Mutating a nanobody against a YokE-like PH domain protein

The starting design is a 115-residue nanobody with no well-defined pose on its target, a YokE-like PH domain-containing protein from Caryophanon. The target sequence may represent just one domain of that protein. Nothing here was made or assayed; all structures and binding effects are computed.

Target sequence: MFFLRKLQNERTLQRIYIGHGHPITRYRQSIAYSEAQVIQQHERILASIAVQLPEAIHRHMYGLLVATSERLLFITSSRHYGSFFDIYPYDTIEQLRTRRLKQTEIVLRFRRMEKVFIVSFVDERLSEFRQVIRAQMQPSS

Starting nanobody: QVQLVESGGGLVQAGGSLRLSCAASGFKFPFSNMYWYRQAPGKEREWVAAIMPPKKPKEYADSVKGRFTISRDNAKNTVYLQMNSLKPEDTAVYYCYVNHFTTYWGQGTQVTVSA

The two are predicted to dock like this:
Amino acid sequence: MFFLRKLQNERTLQRIYIGHGHPITRYRQSIAYSEAQVIQQHERILASIAVQLPEAIHRHMYGLLVATSERLLFITSSRHYGSFFDIYPYDTIEQLRTRRLKQTEIVLRFRRMEKVFIVSFVDERLSEFRQVIRAQMQPSS
Amino acid sequence: QVQLVESGGGLVQAGGSLRLSCAASGFKFPFSNMYWYRQAPGKEREWVAAIMPPKKPKEYADSVKGRFTISRDNAKNTVYLQMNSLKPEDTAVYYCYVNHFTTYWGQGTQVTVSA
Repeated sequence: MFFLRKLQNERTLQRIYIGHGHPITRYRQSIAYSEAQVIQQHERILASIAVQLPEAIHRHMYGLLVATSERLLFITSSRHYGSFFDIYPYDTIEQLRTRRLKQTEIVLRFRRMEKVFIVSFVDERLSEFRQVIRAQMQPSS
Repeated sequence: QVQLVESGGGLVQAGGSLRLSCAASGFKFPFSNMYWYRQAPGKEREWVAAIMPPKKPKEYADSVKGRFTISRDNAKNTVYLQMNSLKPEDTAVYYCYVNHFTTYWGQGTQVTVSA
């Protein structure tokens, strides 16, 4: 019988995905989707931050940028847009940048494209998140 | 601009096979991750399979592992989903998806699996 992950309480999930003290309301459905259907049994979450897609593309699309032991993920779930996730293999990420415009953004550069995420809560978790991704981008023999 | 057009859906008996196609245009197809999702009536859309640039593994939802195979033909800018050993539970609208600067979804193709 398969053991479900929904035994963790909301305070623990808040700490894991977005950080203690940050409002969970906009991310609750994405967290539930991640736990129920995205993170595989053998995957460990190494770091996670709350993000938004640029508003010019999708009005208020809130989601999670989750670094696992296997891959980097963008995970979103909402009534309006539905549930989906994107997979970014660590070895396809050529550069990770942070830039400050009106809002703080993470920019992932791949071979011939970039992905941009607006950081919802700018604090020390962002620095830790970047360090985790950079460590995972290093080749292993 | 970006267009995704699914085809190949239809009615099939349980245990049968279908091959879906997603023709893509308006972006640099060989460098993009491509995804299949499906949505059954009254259910949330769920991920089925992903294929990344040629050097990376294909990934599948647990419910379809061993039965479905995702593939791509970069010369034709087309992603395929080979569906074998179909079950009534596979009945859904199947969507092609890409995130290329922003999210794009196809219009979907209906797959109906009869008992």

Residues are numbered sequentially along each chain, without an antibody numbering scheme. Each round mutates the parent sequence, meaning the best design so far. Target residues are always identified as such, and all others belong to the nanobody.

Round 1. Is complex formation favoured or disfavoured by Met52 to Phe, in CDR2? Prediction: Favoured. The nanobody now settles into a defined pose, with Phe52 against the target's Ile87 and Pro89. A rigid aromatic ring probably covers this nonpolar patch, at the end of a strand, better than flexible methionine does. Phe52 enters the parent sequence.

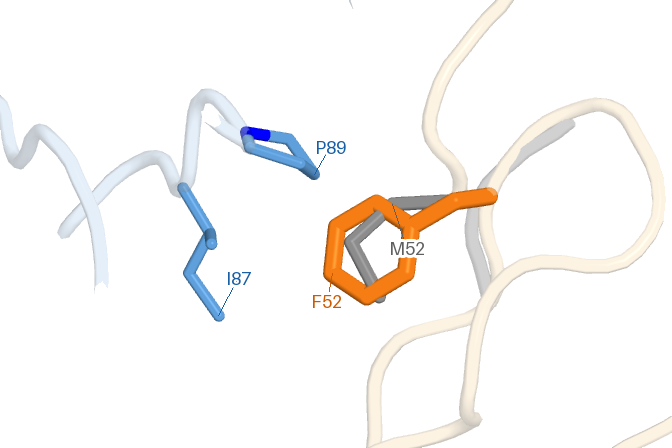
Met52 to Phe beside target Ile87 and Pro89, with the old side chain gray, the new one orange and target residues blue. These views use one predicted model apiece and draw its polar contacts as dashes; the discussion ignores those that don't recur across predictions.

Round 2. A colleague expects Lys28 to Tyr with Tyr35 to Asn, both in CDR1, to weaken binding. Would you agree? Prediction: Yes, it is far weaker. Lys28 only grazes the target's Arg112, but Tyr35 lies against target Asp86 and Ile87 and hydrogen-bonds to the Ile87 backbone. The variant has no reliable pose. Asparagine's shorter reach is the likelier cause, though neither mutation is tried alone. Both are discarded.

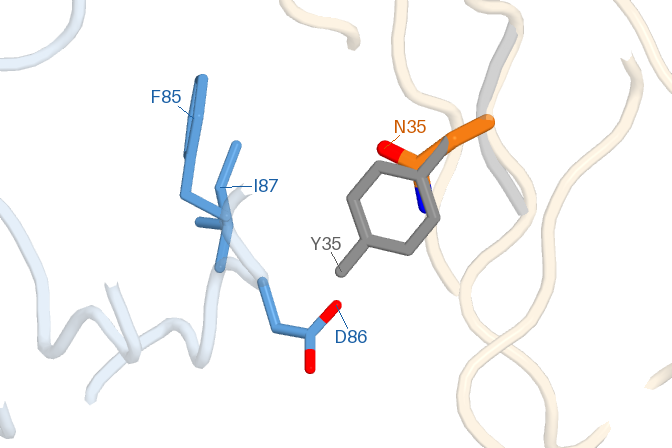
Tyr35 to Asn, overlaid on the parent's pose, near target Phe85, Asp86 and Ile87.

Round 3. Is Lys56 to Asp in CDR2, with Thr103 to Gly in CDR3, expected to enhance or reduce affinity? Prediction: To reduce it sharply. In the parent, Lys56 forms a salt bridge with the target's Asp91, while Thr103 hydrogen-bonds to target His58 and touches Phe84. Aspartate would face a like charge and glycine has no side chain to offer, so either could explain why the pose dissolves. The parent sequence stays.

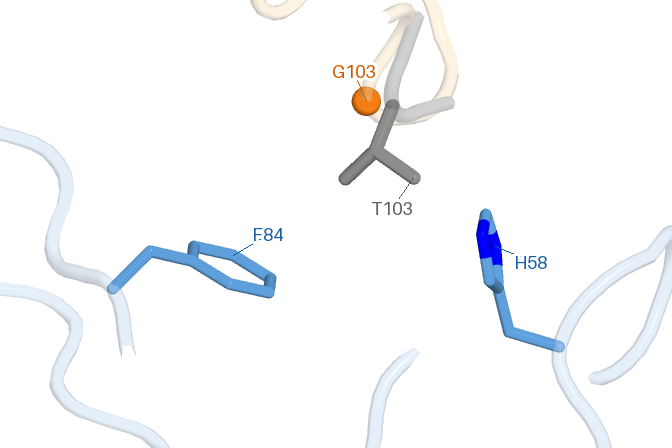
Thr103 to Gly, overlaid on the parent's pose, near target His58 and Phe84.

Round 4. Relative to the parent sequence, does Asn33 to Gln with Tyr35 to Phe, both in CDR1, give a tighter or looser binder? Prediction: Looser. Both original side chains hydrogen-bond to the backbone of the target's Ile87, and the variant finds no settled position. Glutamine is longer and phenylalanine lacks the hydroxyl, which suggests that bonding to this strand depends on precisely placed polar groups. Neither mutation is kept.

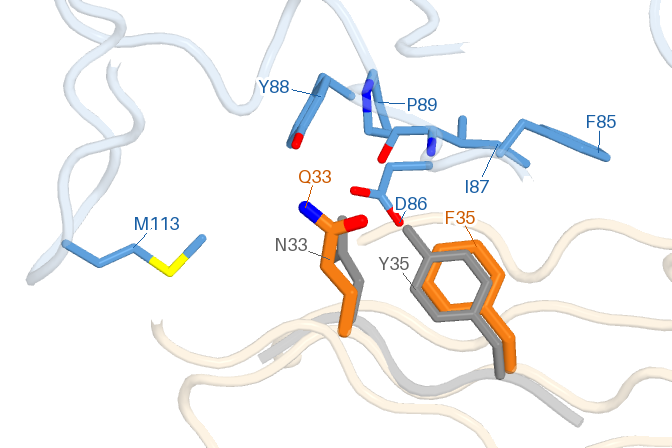
Tyr35 to Phe and Asn33 to Gln along target Phe85 through Pro89.

Round 5. With Thr103 to His in CDR3, would you call the result a stronger or weaker binder? Prediction: Stronger. Histidine keeps threonine's hydrogen bond to the target's His58 and its packing with His58 and Phe84, then adds a hydrogen bond to target Asp86. Its two ring nitrogens plausibly let it link the target's loop and strand. This appears to outweigh contacts lost elsewhere, including Thr102 with target Ile57. His103 is carried forward.

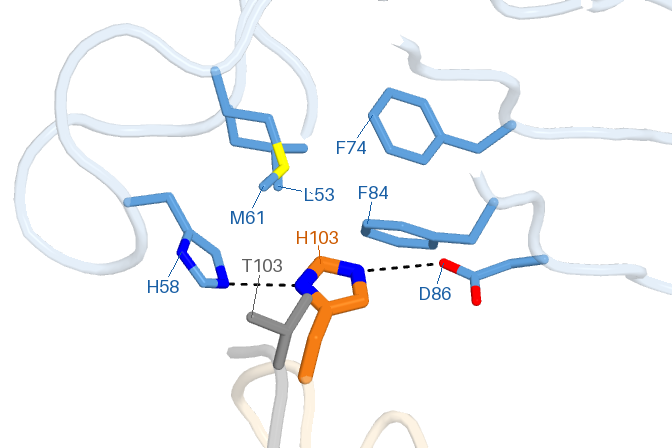
Thr103 to His among target His58, Phe74, Phe84 and Asp86.

Round 6. Does Asn99 to Leu, in CDR3, favour or disfavour the complex? Prediction: It disfavours it. Asn99 hydrogen-bonds to the target's Asp86 and Lys115. Leucine packs against target Phe74 and Asp86 and bonds to Lys115 through backbone, but its side chain cannot hydrogen-bond. Tyr35 gains a bond to target Asp86, while Tyr97 and His103 each give up a bond to the target. This charged spot seems to prefer a polar partner, and Asn99 stays.

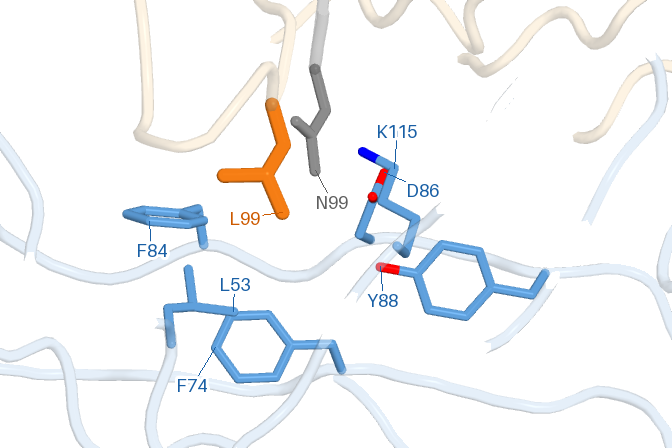
Asn99 to Leu among target Phe74, Asp86, Tyr88 and Lys115.

Round 7. Is a colleague justified in thinking that Phe52 to Trp, in CDR2, improves binding? Prediction: No, binding is much poorer. Phenylalanine rests on the target's Ile87 and Pro89, whereas the tryptophan variant has no dependable pose. The larger double ring probably cannot fit there without displacing its neighbours. The parent sequence keeps Phe52.

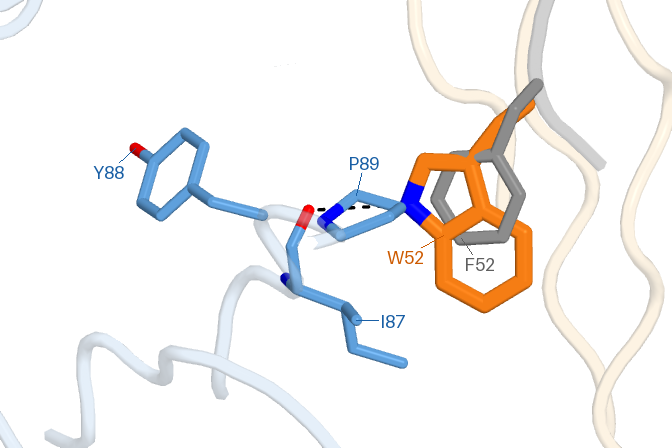
Phe52 to Trp beside target Ile87, Tyr88 and Pro89.

Round 8. Should Tyr35 to Ala in CDR1, with Lys56 to Tyr in CDR2, raise or lower affinity? Prediction: Lower it greatly. Alanine cannot reproduce Tyr35's packing and hydrogen bond at the target's Ile87. Uncharged tyrosine cannot replace the salt bridge from Lys56 to target Asp91. No clear pose remains, and the blame cannot be divided between the mutations. Both are dropped.

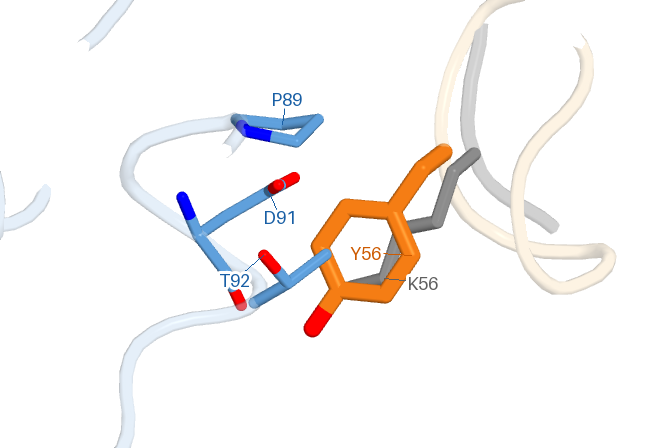
Lys56 to Tyr, overlaid on the parent's pose, near target Pro89, Asp91 and Thr92.

Round 9. Is the variant with Phe52 to Leu in CDR2 and Tyr97 to Met in CDR3 tighter or looser than the parent sequence? Prediction: Looser. Leu52 still meets the target's Ile87 and Pro89. Met97 retains contact with target Phe84 but loses tyrosine's packing and hydrogen bond with Asp86. Asn99 gains a bond to target Tyr88, but His103 loses its bond to target His58. The missing hydroxyl and the smaller side chain at 52 may both contribute. Neither is adopted.

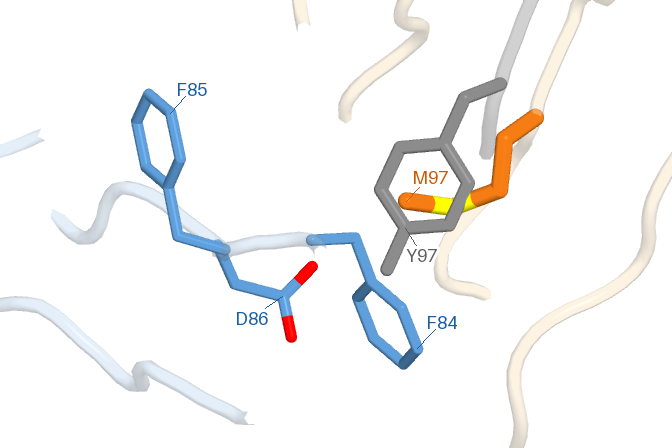
Tyr97 to Met beside target Phe84, Phe85 and Asp86.

Round 10. Would Lys56 to Gly in CDR2, with Thr102 to Lys in CDR3, make a stronger or weaker binder? Prediction: Much weaker. The parent's Lys56 pairs with the target's Asp91, and Thr102 hydrogen-bonds to target His58. The variant has no well-defined pose. Glycine removes the charge pairing, and lysine may sit badly by the target's Ile57 and His58, but these effects are not separated. The parent sequence is unchanged.

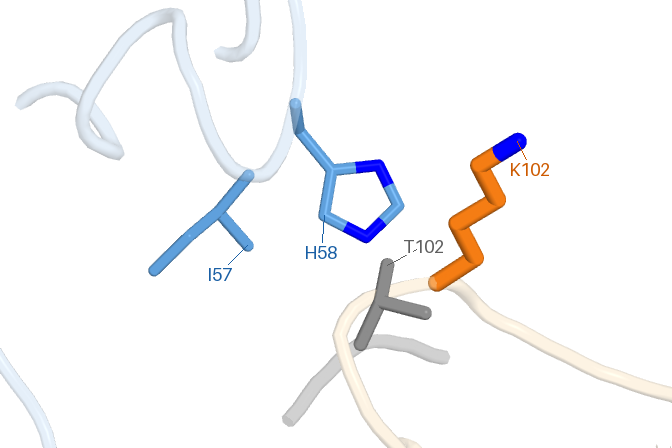
Thr102 to Lys beside target Ile57 and His58.

Round 11. Is complex formation favoured or disfavoured by His100 to Asp with Thr102 to Tyr, both in CDR3? Prediction: Favoured. His100 only brushes the target's Met113 and Lys115, while Asp100 makes a backbone hydrogen bond with Lys115. Tyr102 trades threonine's bond to target His58 for packing on Ile57, and Asn99 gains a bond to target Tyr88. A negative charge near lysine and a ring against isoleucine are both plausible benefits, although no salt bridge appears. The pair joins the parent sequence.

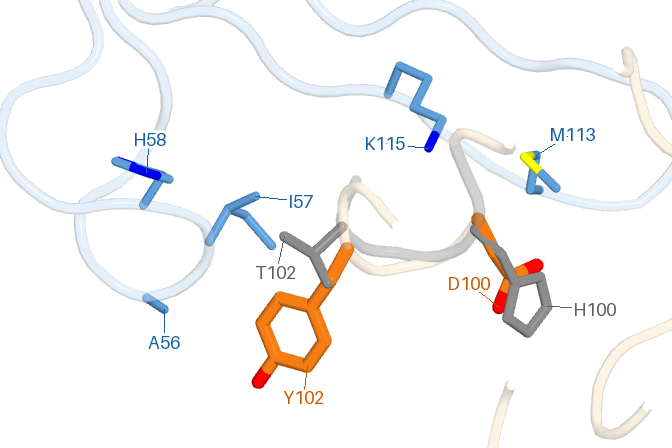
Thr102 to Tyr and His100 to Asp near target Ile57, His58, Met113 and Lys115.

Round 12. A colleague suspects that Phe31 to Trp with Asn33 to Leu, both in CDR1, binds more poorly than the parent sequence. What is your opinion? Prediction: It does bind more poorly. Trp31 extends phenylalanine's contact with the target's Arg112 to Arg111 as well. However, Leu33 loses asparagine's hydrogen bond to the target's Ile87 backbone and scarcely reaches that residue. The lost bond may matter more than the broader ring contact. Both mutations are set aside.

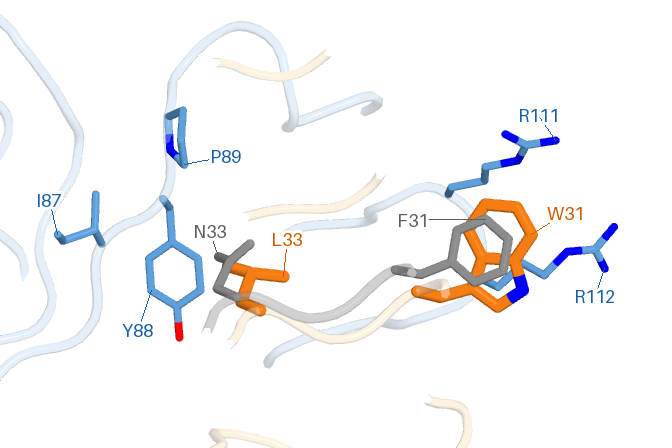
Phe31 to Trp and Asn33 to Leu near target Ile87, Arg111 and Arg112.

Round 13. Are Pro57 to Arg and Lys58 to Thr, together in CDR2, expected to enhance or reduce affinity? Prediction: To enhance it. Neither original residue has a lasting target contact, nor does Thr58. Arg57 lies against the target's Pro89 and takes over the salt bridge to target Asp91 from Lys56. Framework Asp62 also gains a backbone hydrogen bond with target Gln40. Arginine's combination of packing and charge is the likely benefit, though it is not isolated. Both mutations are carried forward.

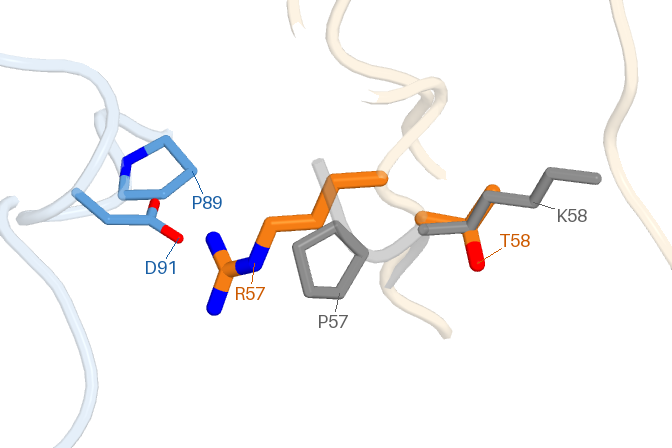
Pro57 to Arg and Lys58 to Thr near target Pro89 and Asp91, with the old binder overlaid on the new pose.

Round 14. Does Arg57 to His in CDR2, with Phe101 to Tyr in CDR3, tighten or loosen binding? Prediction: It loosens it. Shorter and mostly uncharged, histidine loses the salt bridge and only skims the target's Pro89 and Asp91. Tyr101 packs against target Ile57 as phenylalanine does, while Asp100 loses its backbone bond with target Lys115. The contacts point mainly to the loss of arginine. The parent sequence stands.

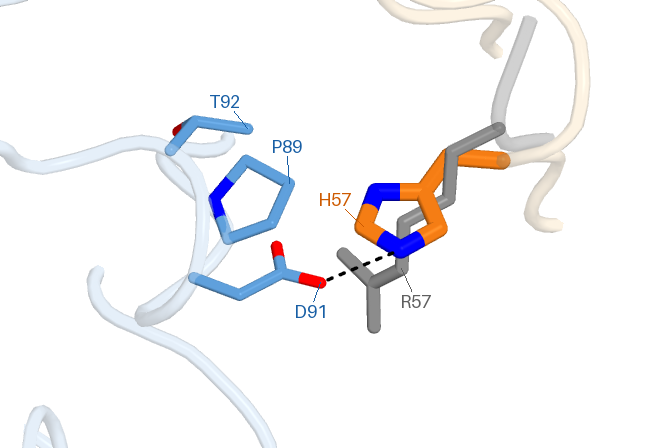
Arg57 to His near target Pro89, Asp91 and Thr92.

Round 15. If Lys28 to Thr and Phe31 to Tyr are made in CDR1, is the binder stronger or weaker? Prediction: Neither; it is comparable. Position 28 makes no persistent contact with either side chain. Tyr31 keeps the packing on the target's Arg112 and adds a hydrogen bond to it, while Asn99 loses its backbone bond with target Lys115. The exchange may simply balance out, and the mutations are not kept.

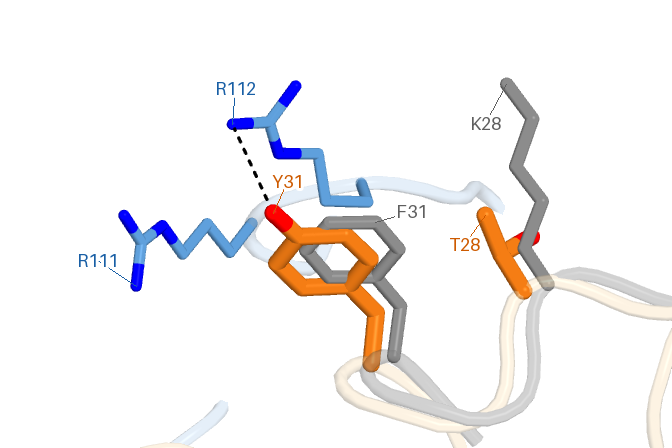
Phe31 to Tyr and Lys28 to Thr, with target Arg111 and Arg112.

Round 16. Do Phe31 to Tyr and Met34 to Ser, both in CDR1, favour or disfavour the complex? Prediction: Neither; formation is about the same. Tyr31 packs on the target's Arg112, this time without a hydrogen bond, and position 34 has no regular target contact before or after. His103 loses its hold on target His58 and Asn99 its backbone bond with target Lys115, so the contacts do not explain the even result. The parent sequence is retained.

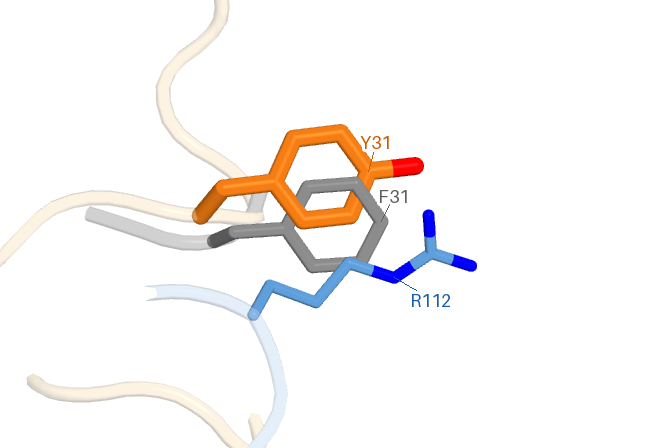
Phe31 to Tyr beside target Arg112.

Round 17. A colleague thinks Glu59 to Val, in CDR2, strengthens binding. Do you share that view? Prediction: No, binding is far weaker. Glu59 forms a salt bridge with the target's Arg71, whereas valine merely grazes target Ile87. Arg57 also leaves target Pro89, and Asp62 loses its bond with target Gln40. The charge pair probably steadies this whole side of the interface. Glu59 stays.

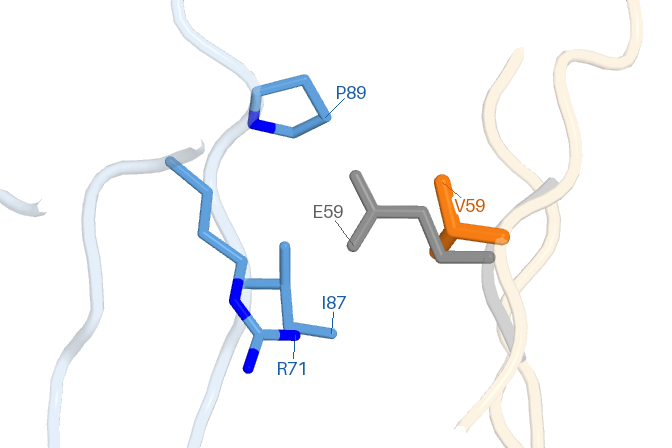
Glu59 to Val near target Arg71, Ile87 and Pro89.

The best design overall comes from round 13 and carries Met52 to Phe, Pro57 to Arg, Lys58 to Thr, His100 to Asp, Thr102 to Tyr and Thr103 to His. It is predicted to bind far better than the start, though its modelled interface is only moderately certain.

Final nanobody: QVQLVESGGGLVQAGGSLRLSCAASGFKFPFSNMYWYRQAPGKEREWVAAIFPPKKRTEYADSVKGRFTISRDNAKNTVYLQMNSLKPEDTAVYYCYVNDFYHYWGQGTQVTVSA

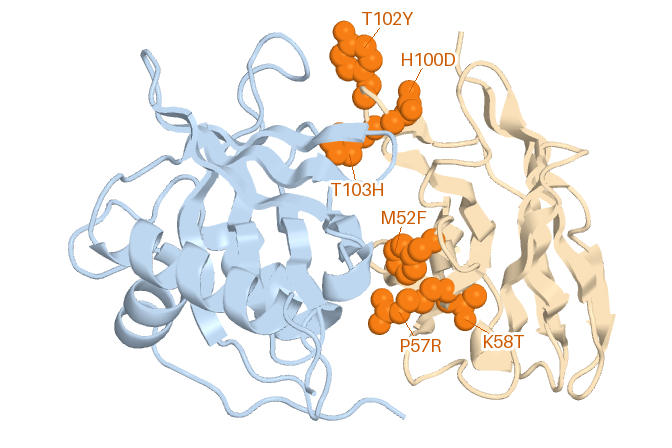
The whole final complex, with the target pale blue, the nanobody pale orange and side chains that differ from the start as orange spheres.

The predictions favour a binder that covers the target's strand from Phe84 to Tyr88 with aromatic rings and well-placed hydrogen bonds. Tyr35 meets the target's Ile87 backbone, and Phe52 covers target Ile87 and Pro89. Tyr97, Asn99 and His103 supply polar groups to target Asp86. Framework Tyr37, Trp47 and Trp105 also line this strand, though they are never varied.

Around the strand, the predictions favour complementary charges: Glu59 for the target's Arg71 and a long, positive side chain, here Arg57, for target Asp91. Rings at 101 to 103 suit the target's Ile57 and His58 loop, and position 31 accepts phenylalanine or tyrosine against target Arg112.

The clearest things to avoid, each predicted from a single mutation, are tryptophan's bulk at 52 and nonpolar replacements for Asn99 or Glu59. Paired mutations also argue, less directly, against replacing Asn33, Tyr35 or Tyr97, or leaving the target's Asp91 without a positive partner.